# Editing an antibody Fv against a Cytobacillus acyl carrier protein

This site on the Cytobacillus acyl carrier protein poses a mixed chemical problem. Leucines, a valine and a tyrosine lie among aspartates and glutamates, so a binder has to cover nonpolar surface while leaving nearby carboxylates with water or a polar partner. Every structure here is predicted, and every statement about binding is drawn from those models rather than from measurement.

Target sequence: MDKKCISKKIDAVIKKELNLNDDFVLNHENNFVETLGLDSLMLVNLLVAFENDPLLQLNIAGLTYEDLENINTLTDYVLNQSKRS

Starting Fv: VH: DVQLQESGPSLVKPSQTLSLTCSVTGDSITSGRWSWIRKFPGNRLEYMGYVNSNGITYYNPSLKSRISITRDTSKNQYYLDLNSVTTEDTATYYCANEKKGYWGQGTLVTVSA VL: DIVLTQSPATLSVTPGNSVSLSCRASQSVVNFLHWYQQKSHESPRLLIKAASTLMSGIPSRFSGSGSGTDFTLSINSVETEDFGMYFCQQQFLPPFTFGGGTKLEIK

In silico complex, binder last:
């Protein structure tokens, strides 16, 4: 699994769920929850979208807030989540 | 074992800056999230803010214009500065590592003329 | 801010009986809900992480359940050492707010 491929997909899912233009620039080192002003419902919807995405298949049960700090930390979580089973 | 210990004045006058130090042993403050939390009389807890492993800070919006959290990685310490205090800032102040569930013993700071 | 409402405010129990403490969130926190115990003159002690994960060294009589907005801390067969304050905290959206606490006291 390519790290760049995963981070690009996370970026794309965020933009789709928030109705942002594809060429909108997200800094992958910034806290996207704070930068985008996400409320509880928006963040829940994002997590479900990540879980349902065929490439990401996010395991919400193992997720912590530290994994959600930015796109790069979430990418690392996705890359390592399959090694636990 | 990870240990956190708060130090600083127990009495501060209104309008002054409250400054506290958290000394950490048994873990590096460059790993994880390091928080300040306070407990008011009457058992109400308030989350104040954190500094994370990358030195990035978060401040509770209710405190944002008054609060500063900094660190010195060479001393393995992080700090709270709360400006322009009033008697309503009287509380027990805790430092904490939330990921590991470790809390300092707490230090009572009284703001009084 | 996500508001956490704990009930009851005070719970009187005879040792040996079982109790349940409630924490309700104003918005979903998924499972990012933690439970603390704080005894008189002590620091908070993390009991349950992520709604239901019992922390190492915490007796198995403690358990947590719930997700979304409704959470429960259960203590099966309360012991005298369990008396004190119990707080919930959400770590889903900052600021990571706390509930008002439940005081567990001897009946």
């Amino acid at each position: 699994m390519d790290k760049k491929c995963i981070s690009k997909k996370i970026d794309a899912v965020i933009k789709k769920e928030l109705n942002l233009n594809d060429d909108f620039v997200l800094n992958h080192e910034n806290n996207f929850v704070e930068t985008l002003g996400l409320d509880s419902l928006m963040l829940v919807n994002l997590l479900v979208a990540f879980e349902n995405d065929p490439l990401l298949q996010l395991n919400i049960a193992g997720l912590t807030y530290e994994d959600l700090e930015n796109i790069n930390t979430l990418t690392d979580y996705v890359l390592n989540q399959s090694k636990r089973s | 074992d990870v240990q956190l210990q708060e130090s600083g004045p127990s009495l501060v006058k209104p309008s002054q800056t409250l400054s506290l130090t958290c000394s950490v042993t048994g873990d590096s403050i460059t790993s994880g999230r390091w928080s300040w939390i306070r407990k008011f009389p009457g058992n109400r807890l308030e989350y104040m803010g954190y500094v994370n492993s990358n030195g990035i800070t978060y401040y509770n919006p209710s405190l944002k214009s008054r609060i500063s959290i900094t660190r010195d990685t060479s001393k393995n310490q992080y700090y709270l500065d709360l400006n322009s205090v009033t008697t309503e800032d009287t509380a027990t102040y805790y430092c904490a590592n939330e990921k590991k569930g470790y809390w300092g013993q707490g230090t009572l700071v009284t703001v009084s003329a | 801010d996500i508001v956490l409402t704990q009930s009851p405010a005070t719970l009187s129990v005879t040792p040996g009986n079982s109790v349940s403490l409630s924490c309700r969130a104003s918005q979903s926190v998924v499972n990012f809900l933690h439970w603390y115990q704080q005894k008189s003159h002590e620091s908070p002690r993390l009991l349950i992480k992520a709604a239901s994960t019992l922390m190492s060294g915490i007796p198995s009589r403690f358990s947590g359940s719930g997700s979304g907005t409704d959470f429960t801390l259960s203590i099966n067969s309360v012991e005298t050492e369990d008396f004190g304050m119990y707080f919930c905290q959400q770590q889903f959206l900052p600021p990571f707010t706390f509930g008002g606490g439940t005081k567990l006291e001897i009946k």

Numbering runs sequentially along each chain, not by an antibody scheme. Binder residues are marked heavy or light.

At the start, light F92 lies against target S40, L43, V44 and L47, and light F32 covers target L63, T64 and L68. Light P94 and F96 meet target Y65, while heavy R33 and N52 make polar contacts with target E66 and E69, respectively. Each mutant is compared with the baseline, the best design so far.

## Light F32V

Light F32V is predicted to destabilize the complex. The CDR-L1 phenylalanine spans target L63, T64 and L68, and with valine the model finds no reliable binding arrangement. A short, branched side chain probably cannot reach across that patch. The starting design remains the baseline.

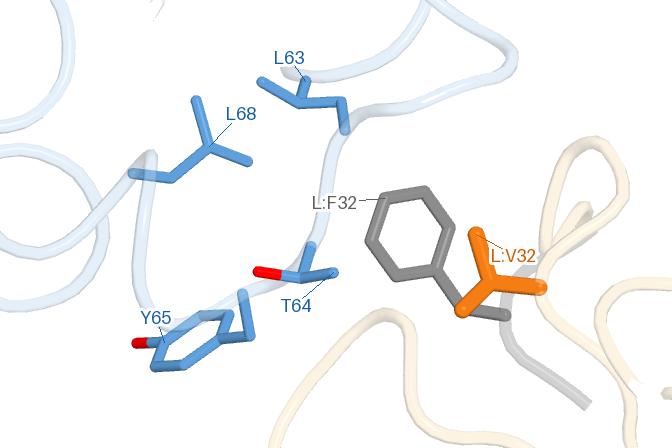
Light F32V beside target L63, T64, Y65 and L68, with the old side chain gray, the new one orange and target residues blue. These views use one predicted model apiece and draw its polar contacts as dashes; the text counts only contacts that most of the models share.

## Light L93R

The prediction for light L93R is a less stable complex. This CDR-L3 leucine rests against target D39, S40 and L43, whereas the mutant cannot be placed with confidence. Arginine might seem a natural partner for the aspartate, but a long, charged chain may be a poor substitute for compact nonpolar packing.

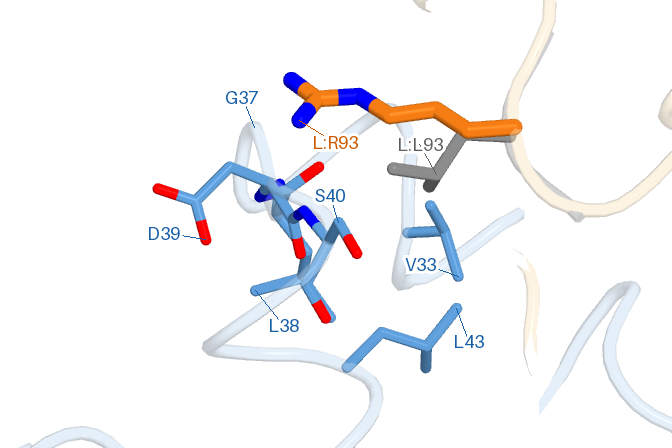
Light L93R, laid onto the baseline pose, near target D39, S40 and L43.

## Heavy K99R + light F32W + light L93F

Together, heavy K99R + light F32W + light L93F are predicted to destabilize the complex. In the baseline, heavy K99 only grazes target E66, light F32 covers the target L63 patch, and light L93 meets target D39, S40 and L43. All the replacements are larger, so crowding is plausible, but no dependable pose emerges and the edits cannot be judged separately.

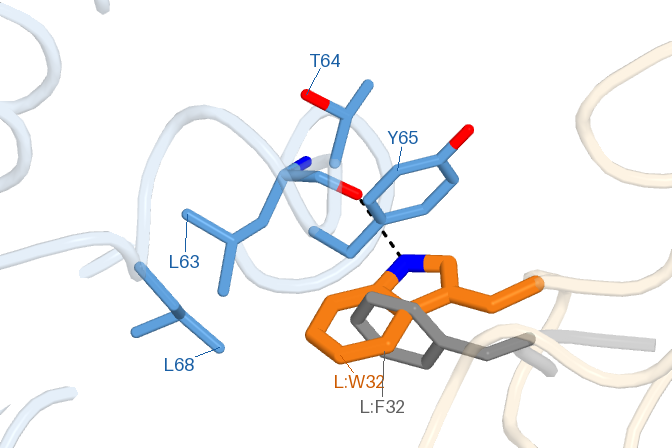
Light F32W beside target L63, T64, Y65 and L68.

## Light F32L

With light F32L, the modelled complex is destabilized. Leucine keeps the hydrophobic character facing target L63, T64 and L68, yet the docking becomes uncertain. Taken with valine, this suggests that the patch favors the broad, flat face of a ring over an aliphatic group.

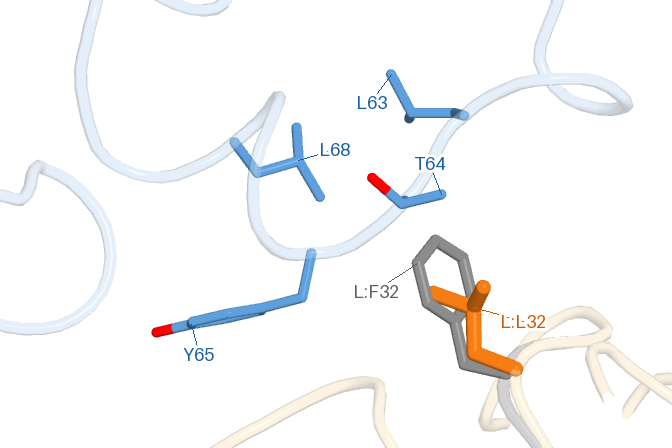
Light F32L, superposed on the baseline pose, with target L63, T64, Y65 and L68.

## Light P94L

Light P94L is predicted to stabilize the complex greatly, and it becomes the baseline. Proline touches target Y65; leucine keeps that contact and extends to target E34. Heavy Y50 now packs against target Y65 and hydrogen-bonds to it, while light L93 loses touch with target L43.

Leucine's longer reach, perhaps helped by releasing proline's backbone constraint, may let both chains close around the tyrosine. Its contact with a glutamate is chemically reasonable, since that side chain has nonpolar methylenes beneath its charged tip.

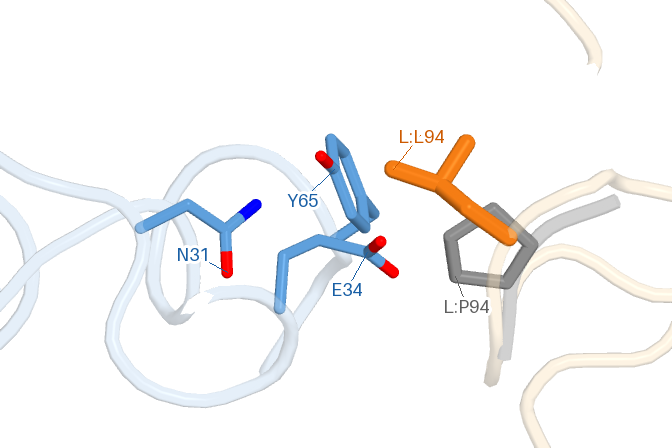
Light P94L with target N31, E34 and Y65.

## Light L93I

A large destabilization is predicted for light L93I. Leucine now sits against target D39 and S40, and its isomer yields no trustworthy pose. Size and hydrophobicity hardly change, so shape is the likely issue: isoleucine branches next to the backbone, where this loop may have little room.

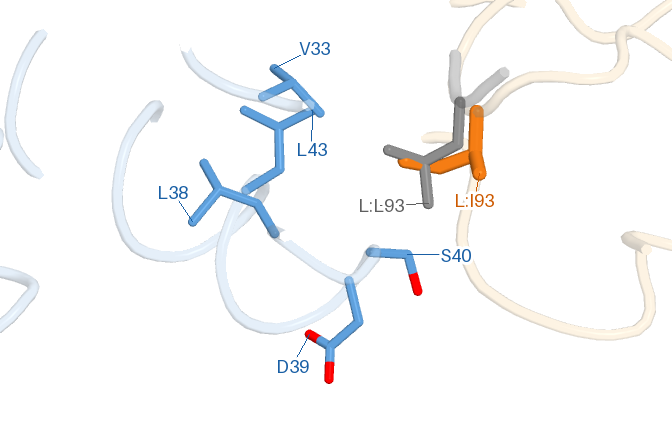
Light L93I near target D39, S40 and L43.

## Light Q27L + F32H + F92K

The combination light Q27L + F32H + F92K is predicted to destabilize the complex severely. It alters the glutamine touching target S40, puts a polar ring at the target L63 patch, and replaces the phenylalanine on target L43, V44 and L47 with lysine. No convincing arrangement results. Burying a charge among those aliphatic side chains would be costly, although its share of the loss is not isolated.

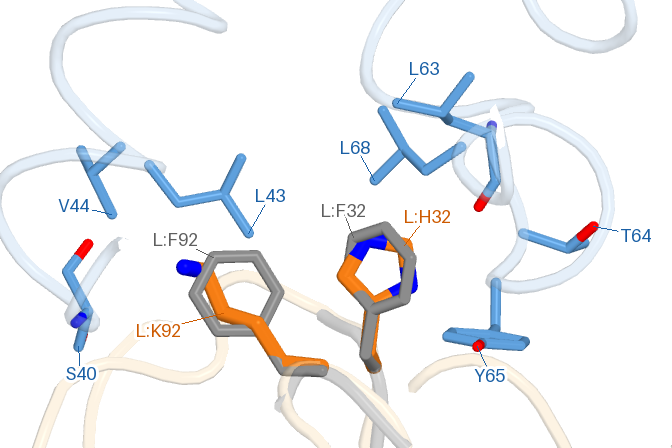
Light F92K and F32H, laid onto the baseline pose, near target L43, V44, L63 and L68.

## Heavy R33L + N54G + G101A

Heavy R33L + N54G + G101A is predicted to stabilize the complex, and all three edits are carried forward. In CDR-H1, arginine gives up its salt bridge to target E66, while leucine still packs against that glutamate and also meets target Y65. Heavy Y50 adds packing against target E69.

An exposed salt bridge often earns little after desolvation, so extra cover for the tyrosine could be a good trade. Heavy positions 54 and 101 make no persistent target contact before or after, but they could influence loop shape, so the credit belongs to the set.

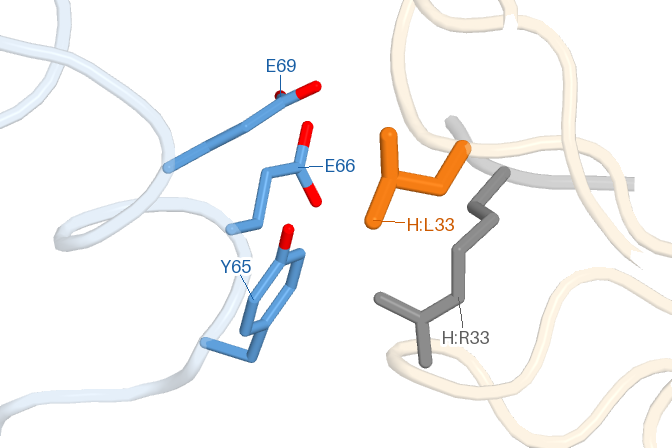
Heavy R33L with target Y65, E66 and E69.

## Light F96Q

Light F96Q strongly destabilizes the predicted complex. The CDR-L3 phenylalanine lies against target Y65, which glutamine hardly reaches. Light Q91 picks up contact with that tyrosine and heavy Y58 with target E34, while heavy K99 leaves target T64. These adjustments apparently cannot replace the packing of one aromatic ring against another.

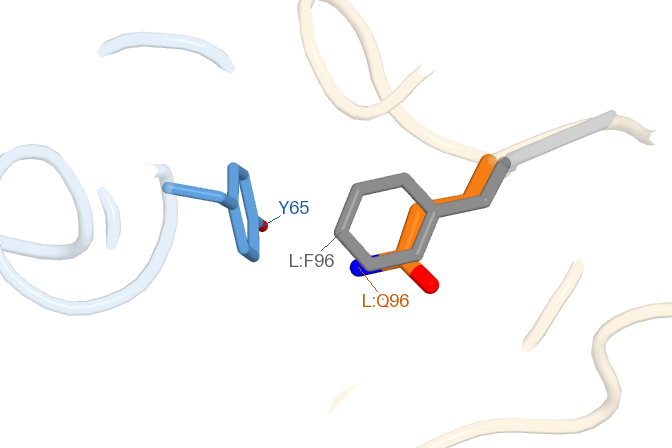
Light F96Q beside target Y65.

## Light F96S

For light F96S, the prediction is again a large destabilization. Serine has no lasting contact with the target. Light Q91 and heavy Y58 gain the same contacts as in the glutamine mutant, but heavy K99 loses target T64 and light L94 loses target E34. Both polar replacements point to a need for nonpolar bulk beside target Y65.

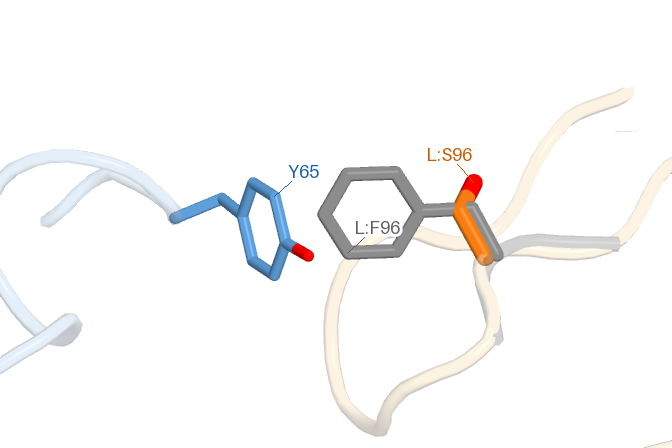
Light F96S beside target Y65.

## Light S28N

Light S28N is predicted to stabilize the complex and joins the baseline. The backbone hydrogen bond between this CDR-L1 position and target S40 survives, and asparagine adds packing against target V44. The slightly longer side chain seems to cover the rim of the hydrophobic patch while remaining polar enough to face solvent.

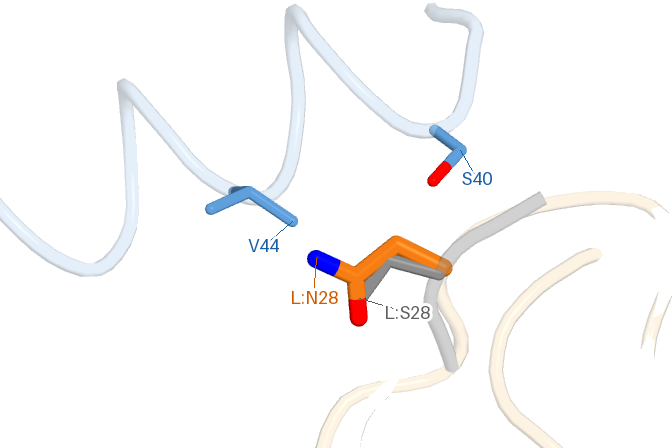
Light S28N with target S40 and V44.

## Light L93W

Modelling light L93W gives a sharply destabilized complex. Tryptophan keeps leucine's contacts with target D39 and S40 and adds target V33 and L43, while light Q27 gains a hydrogen bond to target S40. Across the interface, however, heavy L33 loses its packing with target Y65, heavy Y50 and N52 lose theirs with target E69, and heavy K99 approaches the like charge of target R84. The bulky indole may shift the whole Fv, gaining local contact at the heavy chain's expense.

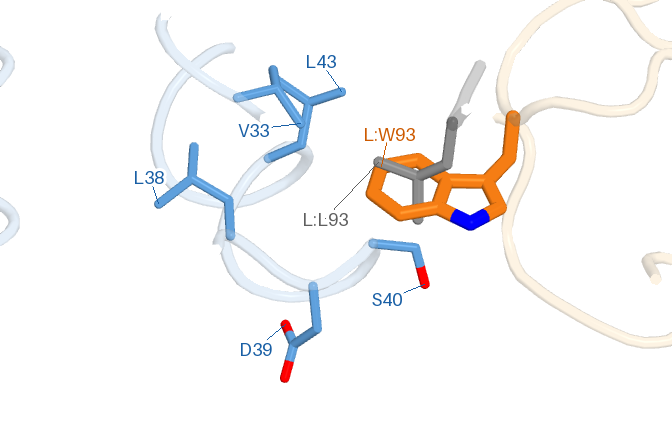
Light L93W among target V33, D39, S40 and L43.

## Heavy L33Q + light N28S + light L94P

Heavy L33Q + light N28S + light L94P is expected to destabilize the complex. Heavy Q33 keeps target E66 and hydrogen-bonds to target E69, but lets go of target Y65. The light reversions give up their contacts with target V44 and E34, although heavy Y58 now reaches the latter. Heavy Y50 also loses its hydrogen bond to target Y65. Undoing earlier gains could account for the result, so the glutamine's own effect remains open.

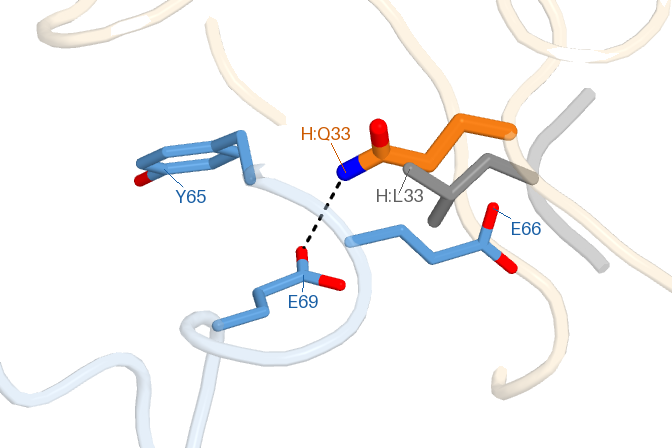
Heavy L33Q with target Y65, E66 and E69.

## Light N31L + F32I + F92S

Light N31L + F32I + F92S is predicted to destabilize the complex greatly. Light N31 only brushes target A61, but the two phenylalanines cover the patches around target L63 and L43. The mutant has no well-defined pose. Losing both rings is the likeliest explanation, though an effect of the new leucine cannot be excluded.

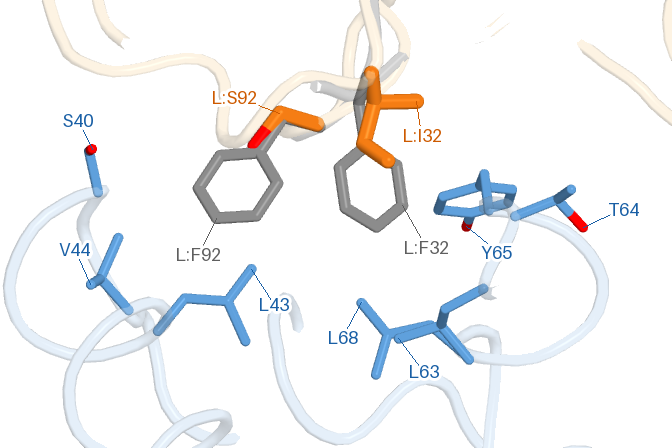
Light F92S and F32I, superposed on the baseline pose, near target L43, V44, L63 and L68.

## Light F92P

On its own, light F92P brings a large predicted destabilization. The ring lying along target S40, L43, V44 and L47 is removed, and the Fv no longer docks reliably. Proline is probably too short to cover this helical face and may also distort CDR-L3; the mutant does not separate those effects.

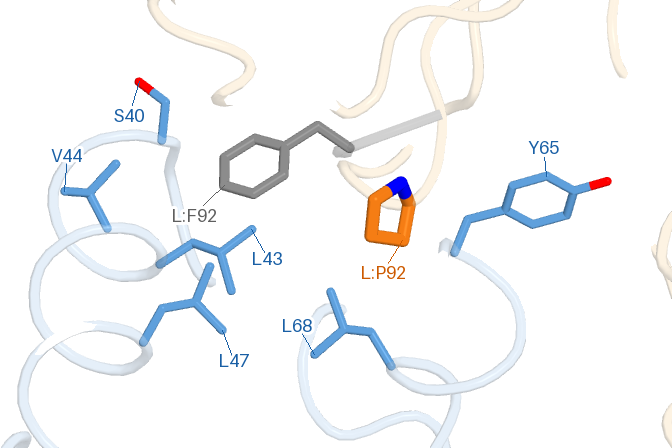
Light F92P near target S40, L43, V44 and L47.

## Heavy K99R + light F92Y + light F96T

With heavy K99R + light F92Y + light F96T, the computed complex is strongly destabilized. In this baseline, heavy K99 packs against target E66 and forms a salt bridge with target D67, light F92 covers the target L43 patch, and light F96 meets target Y65. The mutant's placement is uncertain. Threonine repeats the ring loss seen earlier at light 96, which might suffice, so little can be concluded about the arginine or tyrosine.

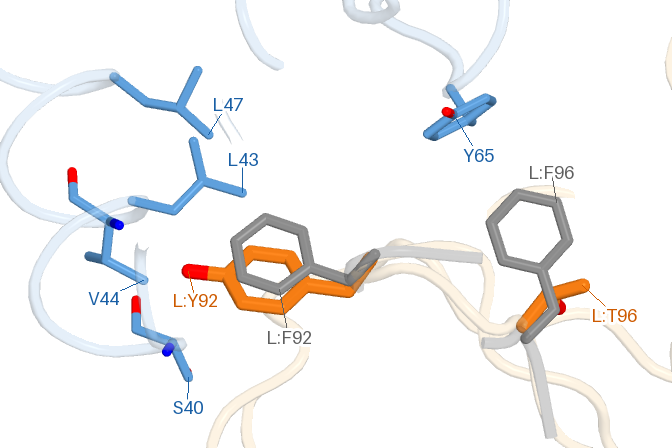
Light F92Y and F96T, laid onto the baseline pose, with target L43, V44, L47 and Y65.

## The resulting design and what the target favors

The best design carries heavy R33L + N54G + G101A and light S28N + P94L. Its interface is modelled with confidence, and its complex is predicted to be far more stable than the starting one.

Final Fv: VH: DVQLQESGPSLVKPSQTLSLTCSVTGDSITSGLWSWIRKFPGNRLEYMGYVNSGGITYYNPSLKSRISITRDTSKNQYYLDLNSVTTEDTATYYCANEKKAYWGQGTLVTVSA VL: DIVLTQSPATLSVTPGNSVSLSCRASQNVVNFLHWYQQKSHESPRLLIKAASTLMSGIPSRFSGSGSGTDFTLSINSVETEDFGMYFCQQQFLLPFTFGGGTKLEIK

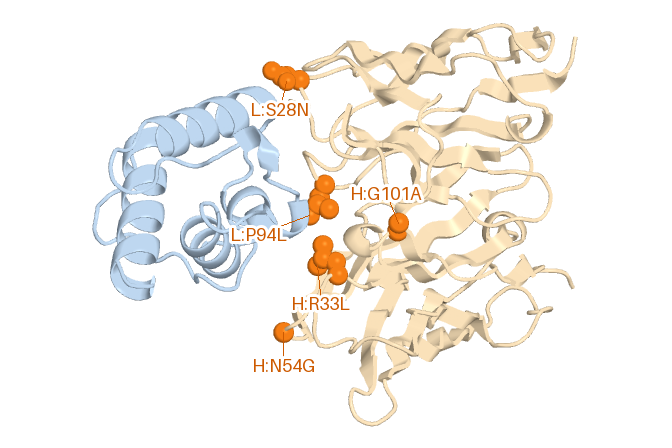
The whole final complex, with the target pale blue, the binder pale orange and side chains that differ from the start as orange spheres.

The predictions favor an interface carried by light-chain phenylalanines: light F32 on target L63, T64 and L68, light F92 on the helical face around target L43 and V44, and light F96 on target Y65. That tyrosine is further enclosed by leucine at light 94, by heavy Y50 and by leucine at heavy 33, the last favored only as part of a set. At light 93, leucine is preferred to every replacement tried.

Polar side chains suit the margins, with light N28 beside target S40 and V44, heavy Y50 and N52 hydrogen-bonding to target E69, and heavy K99 pairing with target D67. The models argue against shrinking the phenylalanines or exchanging them for polar residues, against proline at light 92 or 94, and against arginine, branching near the backbone or a bulky ring at light 93.